Designing a minibinder against the ribosome maturation factor RimM

The binder covers a largely hydrophobic surface on RimM from Erysipelothrix sp., made up of several strands, their neighboring loops and the end of the chain. It is a 63-residue helical protein that faces this surface mainly with helices 3 and 4 and the loop between them. All structures and binding effects described here are computed, not measured.

Target sequence: MDKIKIGIIANTFGIKGELKVISESDFVEERFKVGNHLYLDQDLKVEITSFREHNNNVLIRINNLEDINLVEKYKNMEIFFDLDEIEPLEVGYYLFQLEDLDVYIKDEKVGKVIAVSKPAQTLLRIQLEDREILLPFVDAFIEKVDLDKKRVYINLIEGF

Starting binder: MTFEEYYNKAKKELGEDLADEIVELGKENPSPYDAMEKFLIGRYFSPKQLVVIWFFFIFLGNQ

Backbone model:
Amino acid sequence: MDKIKIGIIANTFGIKGELKVISESDFVEERFKVGNHLYLDQDLKVEITSFREHNNNVLIRINNLEDINLVEKYKNMEIFFDLDEIEPLEVGYYLFQLEDLDVYIKDEKVGKVIAVSKPAQTLLRIQLEDREILLPFVDAFIEKVDLDKKRVYINLIEGF
Amino acid sequence: MTFEEYYNKAKKELGEDLADEIVELGKENPSPYDAMEKFLIGRYFSPKQLVVIWFFFIFLGNQ
Repeated sequence: MDKIKIGIIANTFGIKGELKVISESDFVEERFKVGNHLYLDQDLKVEITSFREHNNNVLIRINNLEDINLVEKYKNMEIFFDLDEIEPLEVGYYLFQLEDLDVYIKDEKVGKVIAVSKPAQTLLRIQLEDREILLPFVDAFIEKVDLDKKRVYINLIEGF
Repeated sequence: MTFEEYYNKAKKELGEDLADEIVELGKENPSPYDAMEKFLIGRYFSPKQLVVIWFFFIFLGNQ
């Protein structure tokens, strides 16, 4: 079962069973929606039973647990989401879809995407054989993405 | 290409203030890619502009 990491439980919050989450997902409301299932440390399935945002904190309860003593054990666990439950985009890509792609120039594998960031526009951090580069995810540098083969085809323009 | 050629392309495509900022960030950061990422925070550029920005940071990092 394919899963993606969407955050980490940083701490308990208050005494009524809320957990503070540091989210790694752009789609917080969709991922942490009440009724969704999450997988703590990949294998422990839990159900979201409350969700709210407060002062830039993502706060959840799981499994109807409403007492700090019942949830303190979940501190520092990583939070995963089932890839099969993610709705496909009609246009563009989720950032997680761009992670770990093999990087090709024409028919030749030249490296691998090792990180994705979005300071405003999406950037791919790519490990080549001898060096790491940071490449904007735009037509000038990106020929195409093949999600079935987990590949991104790039154009590295030599000088001007 | 020389520094002046890269700088003049950046001025033409981005304006003098942004071209000067690229030079400052390139000097302040050991990695051209870290410098470029900082420069791009909150800013949207056309693909043509991103090519100019990318090459200028790479040139500055290789000096």

Each trial changes the binder and is compared with the baseline, meaning the best design up to that point.

Trial 1 is L50I, in helix 4, where the leucine rests against the target's Pro136 and Val138. The result is predicted to bind much more weakly, and the change is dropped. No reliable pose emerges. Isoleucine branches closer to the backbone, which may suit both the helix and this contact less well.

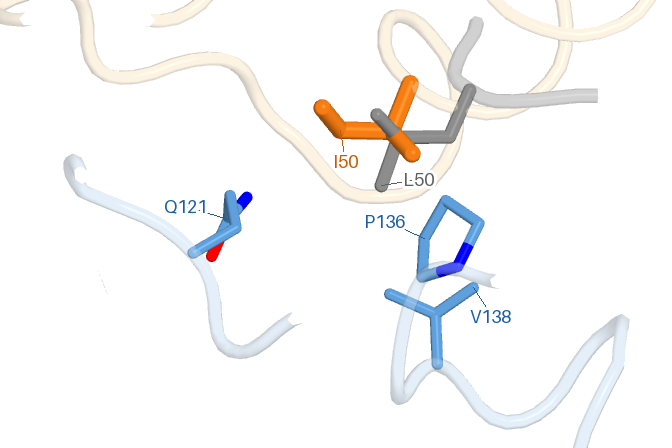
L50I near target Gln121, Pro136 and Val138, with the old side chain in gray, the new one in orange and target residues in blue. Here and below, any dashes link polar atoms that lie close in one sampled model; the text follows the consensus of the predictions, so the two can differ.

Trial 2 makes I41F in the loop after helix 3, where the isoleucine leans on target Pro119. The modelled interaction gets far weaker. The ring still meets Pro119, and binder Tyr54's predecessor role is not involved, but binder Met1, Tyr6 and Lys9 all lose target Phe160 while binder Trp54 picks it up. The extra bulk may shift how the binder sits.

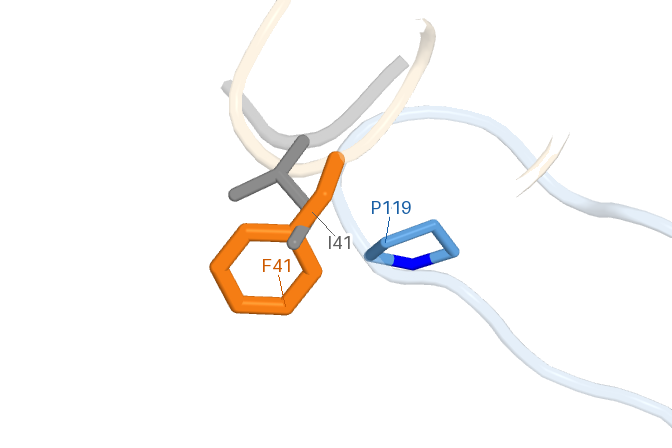
I41F beside target Pro119.

Trial 3 is E37D, in helix 3. The glutamate hydrogen-bonds to target Ser117, forms a salt bridge with Arg125 and lies against Leu123 and Leu134. This change is predicted to destabilize the complex severely, and the binder cannot be placed with confidence. Aspartate keeps the charge but is one carbon shorter, so reach probably matters.

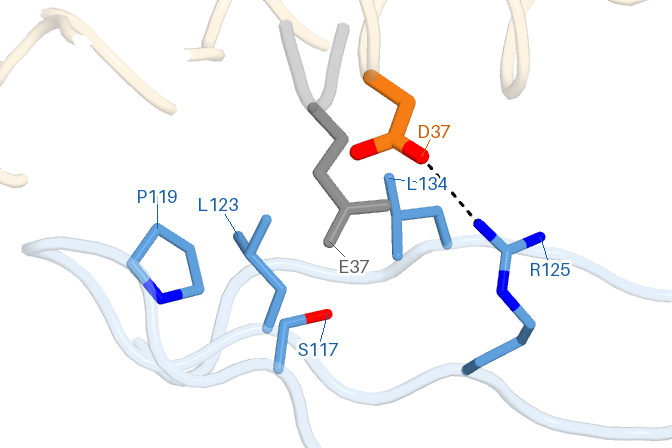
E37D among target Ser117, Leu123, Arg125 and Leu134.

Trial 4 is W54Y, in helix 4. The tryptophan covers target Leu135, Pro136 and Phe141 and hydrogen-bonds to the backbone of Leu134. The variant is expected to be a stronger binder and becomes the baseline. Tyrosine keeps the packing without the hydrogen bond. Binder Met36, Leu40 and Phe55 gain target Pro136, Pro119 and Phe141 respectively, although binder Leu50 loses Val138. The smaller ring may let its neighbors settle closer.

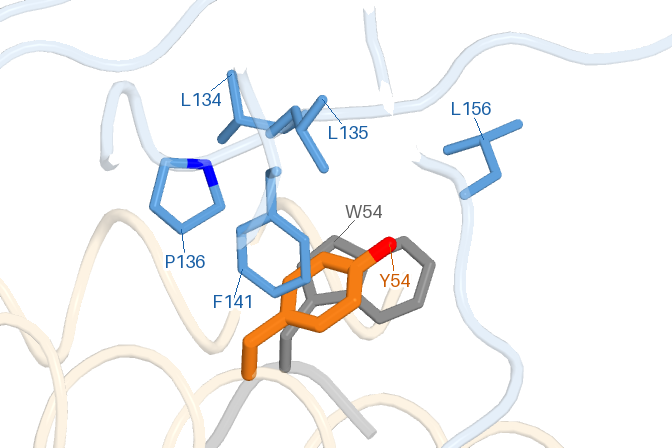
W54Y with target Leu134, Leu135, Pro136 and Phe141.

Trial 5 combines L18K, G26A and I41V. Leu18 and Gly26, in helix 2, have no lasting contact with the target, and Ile41 now only grazes target Pro119. This design is predicted to bind more tightly, so all three changes carry forward. Val41 sits against Pro119, while Lys18 and Ala26 stay out of the interface. Valine may fit better and alanine may steady the helix, but their contributions cannot be separated.

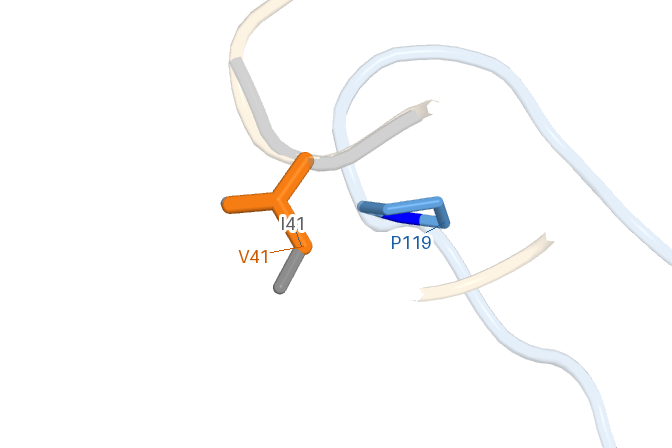
I41V beside target Pro119.

Trial 6 pairs E37Q with V41F. Glu37 engages the target's Ser117, Arg125 and Leu134, and Val41 touches its Pro119. The modelled interaction weakens sharply, with no dependable pose. Glutamine cannot form the salt bridge, but phenylalanine at 41 has already fared poorly alone, so the lost charge need not be the cause.

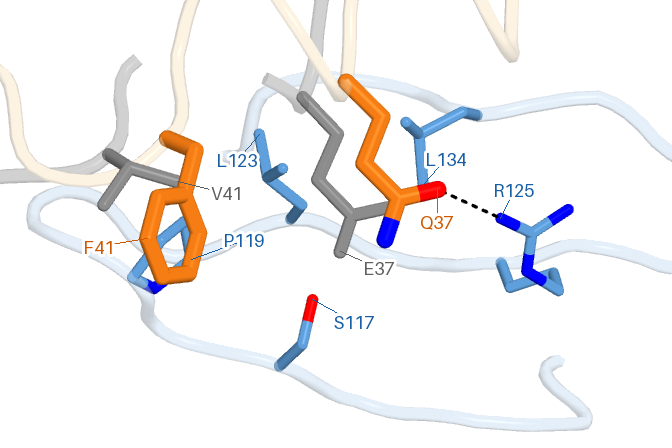
E37Q and V41F with target Ser117, Pro119, Arg125 and Leu134.

Trial 7 makes Y44Q, F55Q and I58H. In the loop, Tyr44 lies on target Ala120 and Gln121 and hydrogen-bonds to the Ala120 backbone. In helix 4, Phe55 contacts target Phe141 and the stretch from Ile157 to Phe160, while Ile58 brushes Glu158. A much weaker binder is expected, and its placement is uncertain. Trading three large, mostly nonpolar side chains for polar ones probably gives up too much hydrophobic packing.

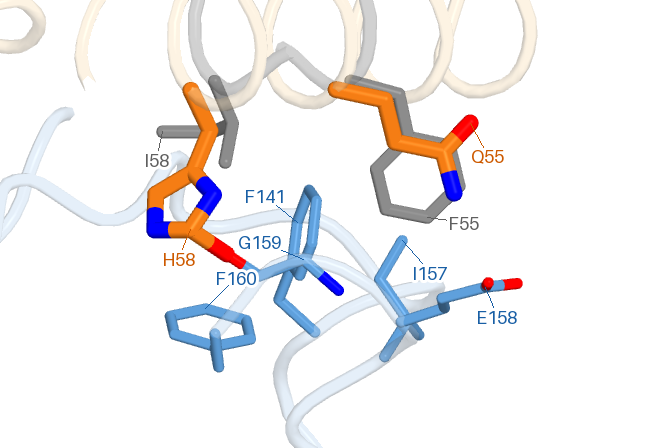
F55Q and I58H near target Phe141 and Ile157 through Phe160.

Trial 8 is R43H, at a loop residue that only skims target Ala120 and Gln121. It is predicted to bind more weakly. Histidine makes the same marginal contacts, binder Leu40 loses target Pro119, and binder Tyr33 gains a hydrogen bond to target Arg131. These shifts offer no clear explanation.

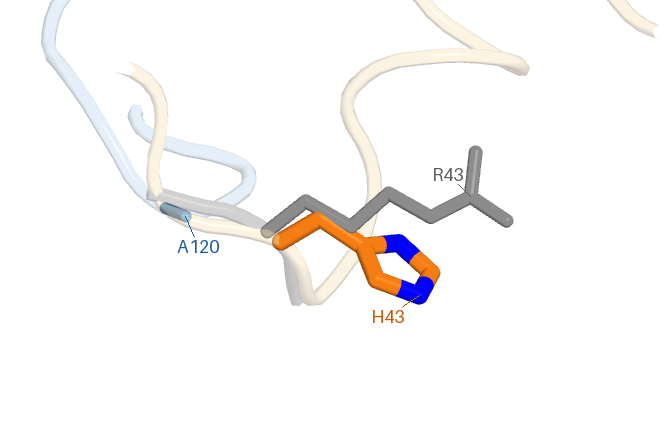
R43H near target Ala120.

Trial 9 brings together M36F, L40I and Y44S. In helix 3, Met36 touches target Leu134 and Pro136, and Leu40 touches Pro119 and Leu123. Tyr44 holds target Ala120 and Gln121. The set is predicted to destabilize the complex greatly. Ile40 keeps its partners, but Phe36 retains only Pro136, Ser44 loses steady contact, and binder Met1, Tyr6 and Lys9 leave target Phe160. New contacts elsewhere, including a hydrogen bond from binder Tyr54 to the target's Leu134 backbone, apparently do not make up for the lost packing.

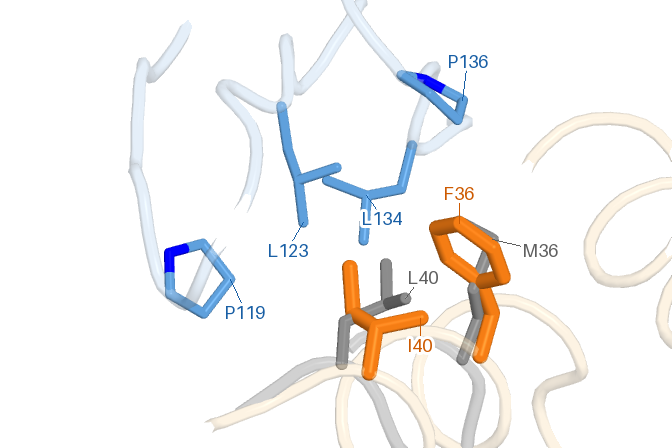
L40I and M36F with target Pro119, Leu123, Leu134 and Pro136.

Trial 10 makes L14V in helix 1 and S31D in the loop before helix 3. Neither old residue has a persistent target contact. The modelled interaction gets stronger, and the pair joins the baseline. The new residues also stay clear of the target, so the effect is presumably indirect. Binder Lys9 and Asp34 form salt bridges with target Asp2 and Arg125 respectively. Less favorably, binder Glu13 approaches the like-charged Asp2, and binder Met36 and Val51 lose target Pro136 and Phe160.

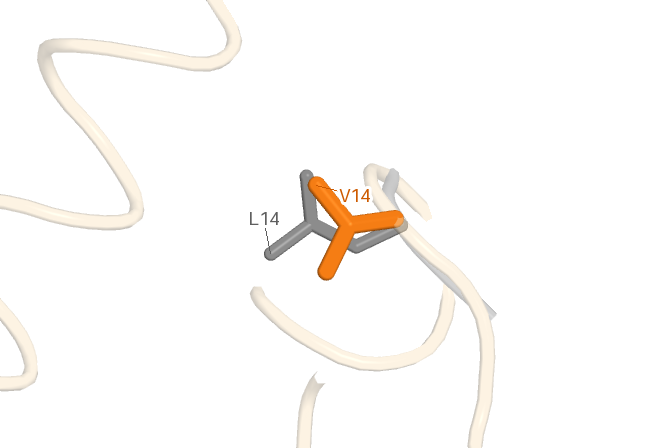
L14V, with the old binder laid onto the new pose and no target residue close enough to draw.

Trial 11 is M1A, F45W and Y54D. Binder Met1 touches target Phe160, the backbone of loop residue Phe45 hydrogen-bonds to target Gln121, and Tyr54 covers target Leu135, Pro136 and Phe141. The design is predicted to bind far more weakly and yields no trustworthy pose. A small, charged aspartate on that nonpolar patch is a likely cause, though the other changes may contribute.

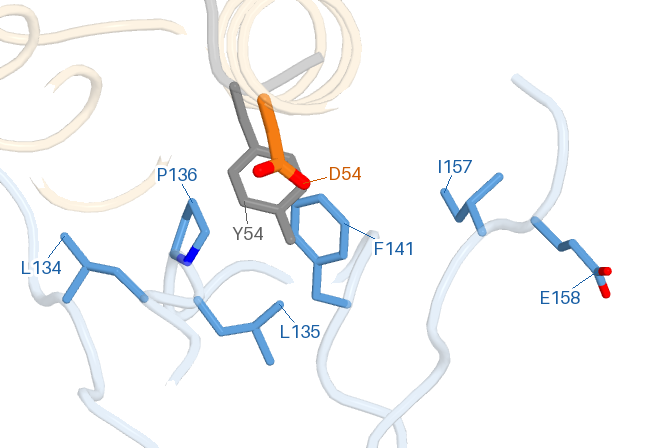
Y54D with target Leu134, Leu135, Pro136 and Phe141.

Trial 12 combines E37L and K48E. Glu37 has its polar links to target Ser117 and Arg125. Lys48, in helix 4, now lies against target Leu83 and forms salt bridges with Asp2 and Asp84. This is expected to be a far weaker binder. Leu37 makes only nonpolar contacts, with target Pro119 and Leu134, and Glu48 no longer holds on to the target. Both sites lose their charge pairing, and the target's aspartates probably repel the new glutamate.

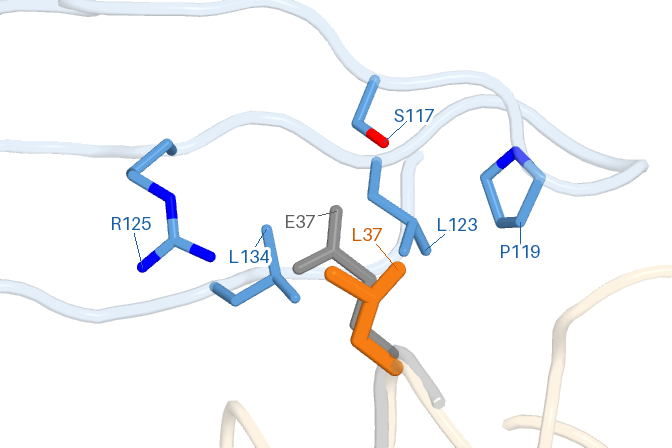
E37L among target Ser117, Pro119, Arg125 and Leu134.

Trial 13 applies E37D to the current baseline, where the glutamate contacts target Ser117, Arg125 and Leu134. The modelled interaction again gets much weaker. This time there is a pose to inspect: aspartate keeps Arg125 and Leu134 but misses Ser117, and binder Asp34 and Lys9 lose their salt bridges. The right charge on a shorter arm seems insufficient.

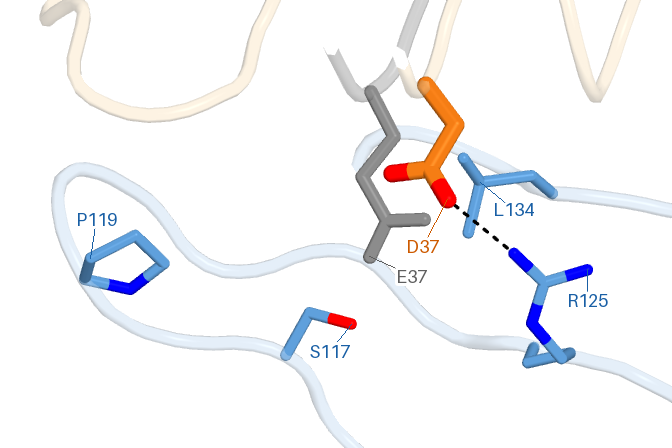
E37D with target Ser117, Arg125 and Leu134.

Trial 14 pairs K12Q with Y54F. Lys12, in helix 1, makes no regular target contact, while Tyr54 lies on target Leu135, Pro136 and Phe141. The pair is predicted to destabilize the complex substantially. Gln12 remains outside the interface. Phe54 keeps the packing and adds target Phe160, which binder Met1 and Tyr6 lose. The tyrosine hydroxyl may help position the ring, but an effect of K12Q cannot be excluded.

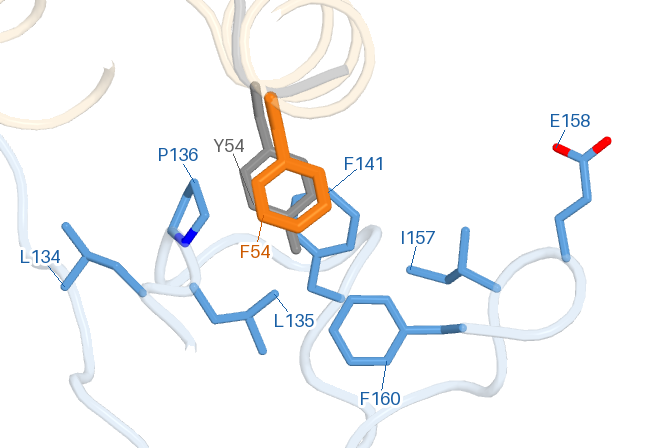
Y54F with target Leu135, Pro136, Phe141 and Phe160.

Trial 15 is F55N. The phenylalanine now touches target Ile4 as well as Phe141 and Ile157 through Phe160. The variant is predicted to bind much more weakly. Asparagine reaches only Glu158, and binder Met1 and Tyr6 let go of target Phe160. A short polar side chain probably leaves this hydrophobic pocket unfilled.

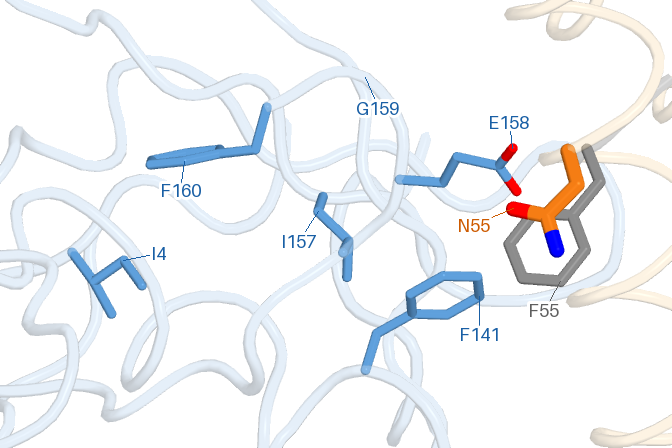
F55N with target Ile4, Phe141 and Ile157 through Phe160.

Trial 16 makes Y33L, P47D and Y54F. Tyr33, in helix 3, rests on target Ile133 and Leu134 and hydrogen-bonds to Glu158. Pro47, in helix 4, meets target Ile86, Glu87 and Pro88, and Tyr54 occupies its usual patch. A large drop in binding strength is predicted. Leu33 adds target Arg125 and Glu132 but lacks the hydrogen bond, Asp47 touches Val138 instead of proline's partners, and Phe54 spreads onto Ile133 and Leu134. Binder Lys9 also loses its salt bridge. The binder appears to shift, and no single change can be blamed.

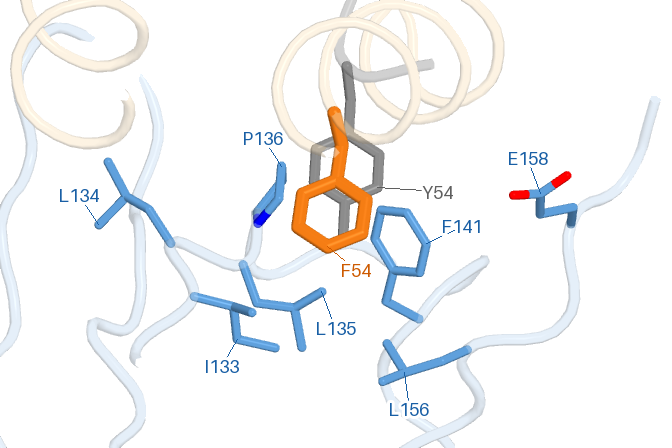
Y54F with target Ile133 through Pro136 and Phe141.

Trial 17 is Y33I, Y54F and F55W. These aromatic residues contact the target's strand from Ile133 to Pro136, its Phe141 and its chain end. The design is expected to be a weaker binder. Ile33 cannot hydrogen-bond to target Glu158, Phe54 extends to Ile133, Leu134 and Leu156, and Trp55 touches Leu156, Glu158 and Phe160 but not Ile4 or Phe141. Tryptophan may be too large to sit as phenylalanine does, though it is not tested alone.

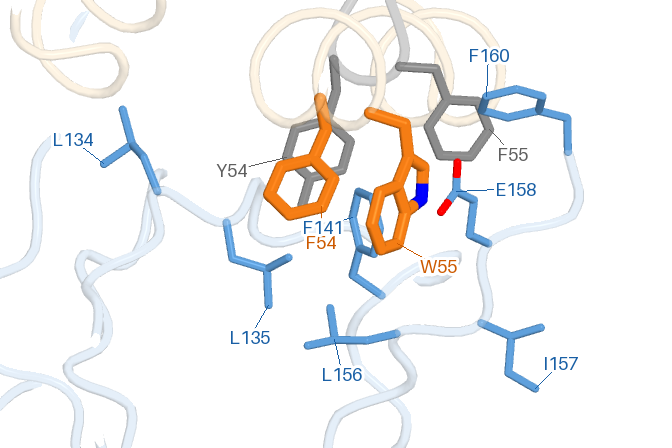
Y54F and F55W with target Leu134, Phe141, Leu156, Glu158 and Phe160.

Trial 18 is F55L, replacing the ring that touches target Ile4, Phe141 and Ile157 through Phe160. The modelled interaction is essentially unchanged, and the baseline keeps phenylalanine. Leucine gives up Ile4 and Phe141 but holds the rest, while binder Pro47 and Val52 gain target Val138 and Phe160. Set beside asparagine, this suggests that hydrophobic bulk matters more here than aromaticity.

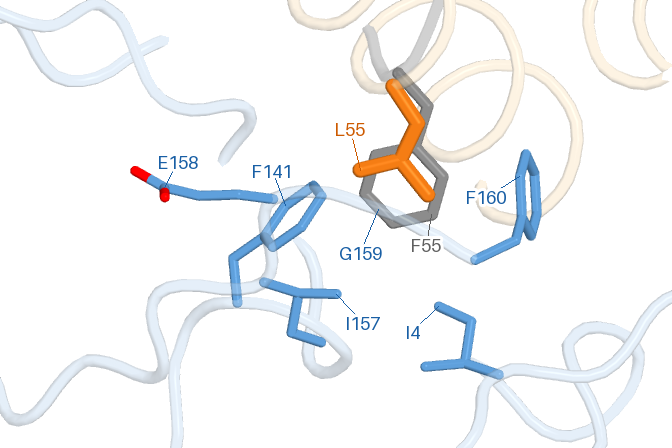
F55L with target Ile4, Phe141 and Ile157 through Phe160.

The best design overall is the one from trial 10, carrying L14V, L18K, G26A, S31D, I41V and W54Y. It is predicted to bind far more tightly than the starting binder, with a confidently modelled interface.

Final binder: MTFEEYYNKAKKEVGEDKADEIVELAKENPDPYDAMEKFLVGRYFSPKQLVVIYFFFIFLGNQ

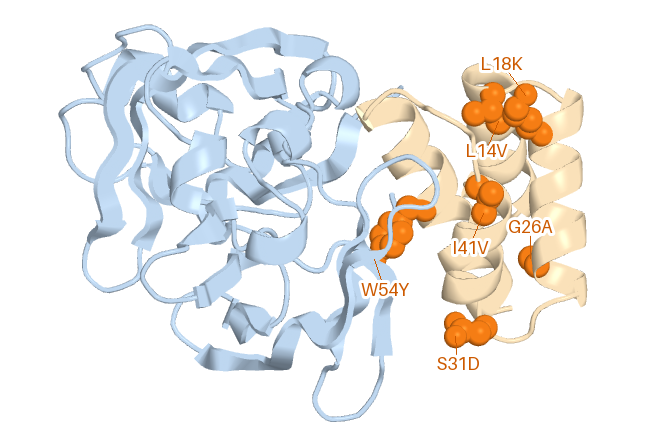
The final complex, with the target in pale blue, the binder in pale orange and side chains that differ from the start as orange spheres.

For this target, the predictions favor a closely fitted hydrophobic core with matched charges around it. Binder position 54 does best with tyrosine over target Leu135, Pro136 and Phe141. Every design with phenylalanine or aspartate there fares worse, though always alongside other changes. Position 55 wants a sizeable hydrophobe, phenylalanine or leucine, against the target's chain end, and polar amides are best avoided. Position 50 prefers leucine to isoleucine, and position 41 suits a compact aliphatic residue such as valine against target Pro119 better than a phenyl ring.

Among the charged positions, the clearest preference is glutamate at binder position 37, long enough to reach both Ser117 and Arg125 on the target. Binder Asp34 also pairs with Arg125, while binder Lys9 and Lys48 complement the acidic patch at target Asp2 and Asp84. Lys48 is worth keeping, as are binder Tyr33, Met36, Leu40, Tyr44 and Pro47, although that evidence comes only from combined changes. Finally, the models favor leaving binder Met1, Tyr6 and Lys9 on target Phe160, since several designs predicted to be much weaker lose some or all of that contact.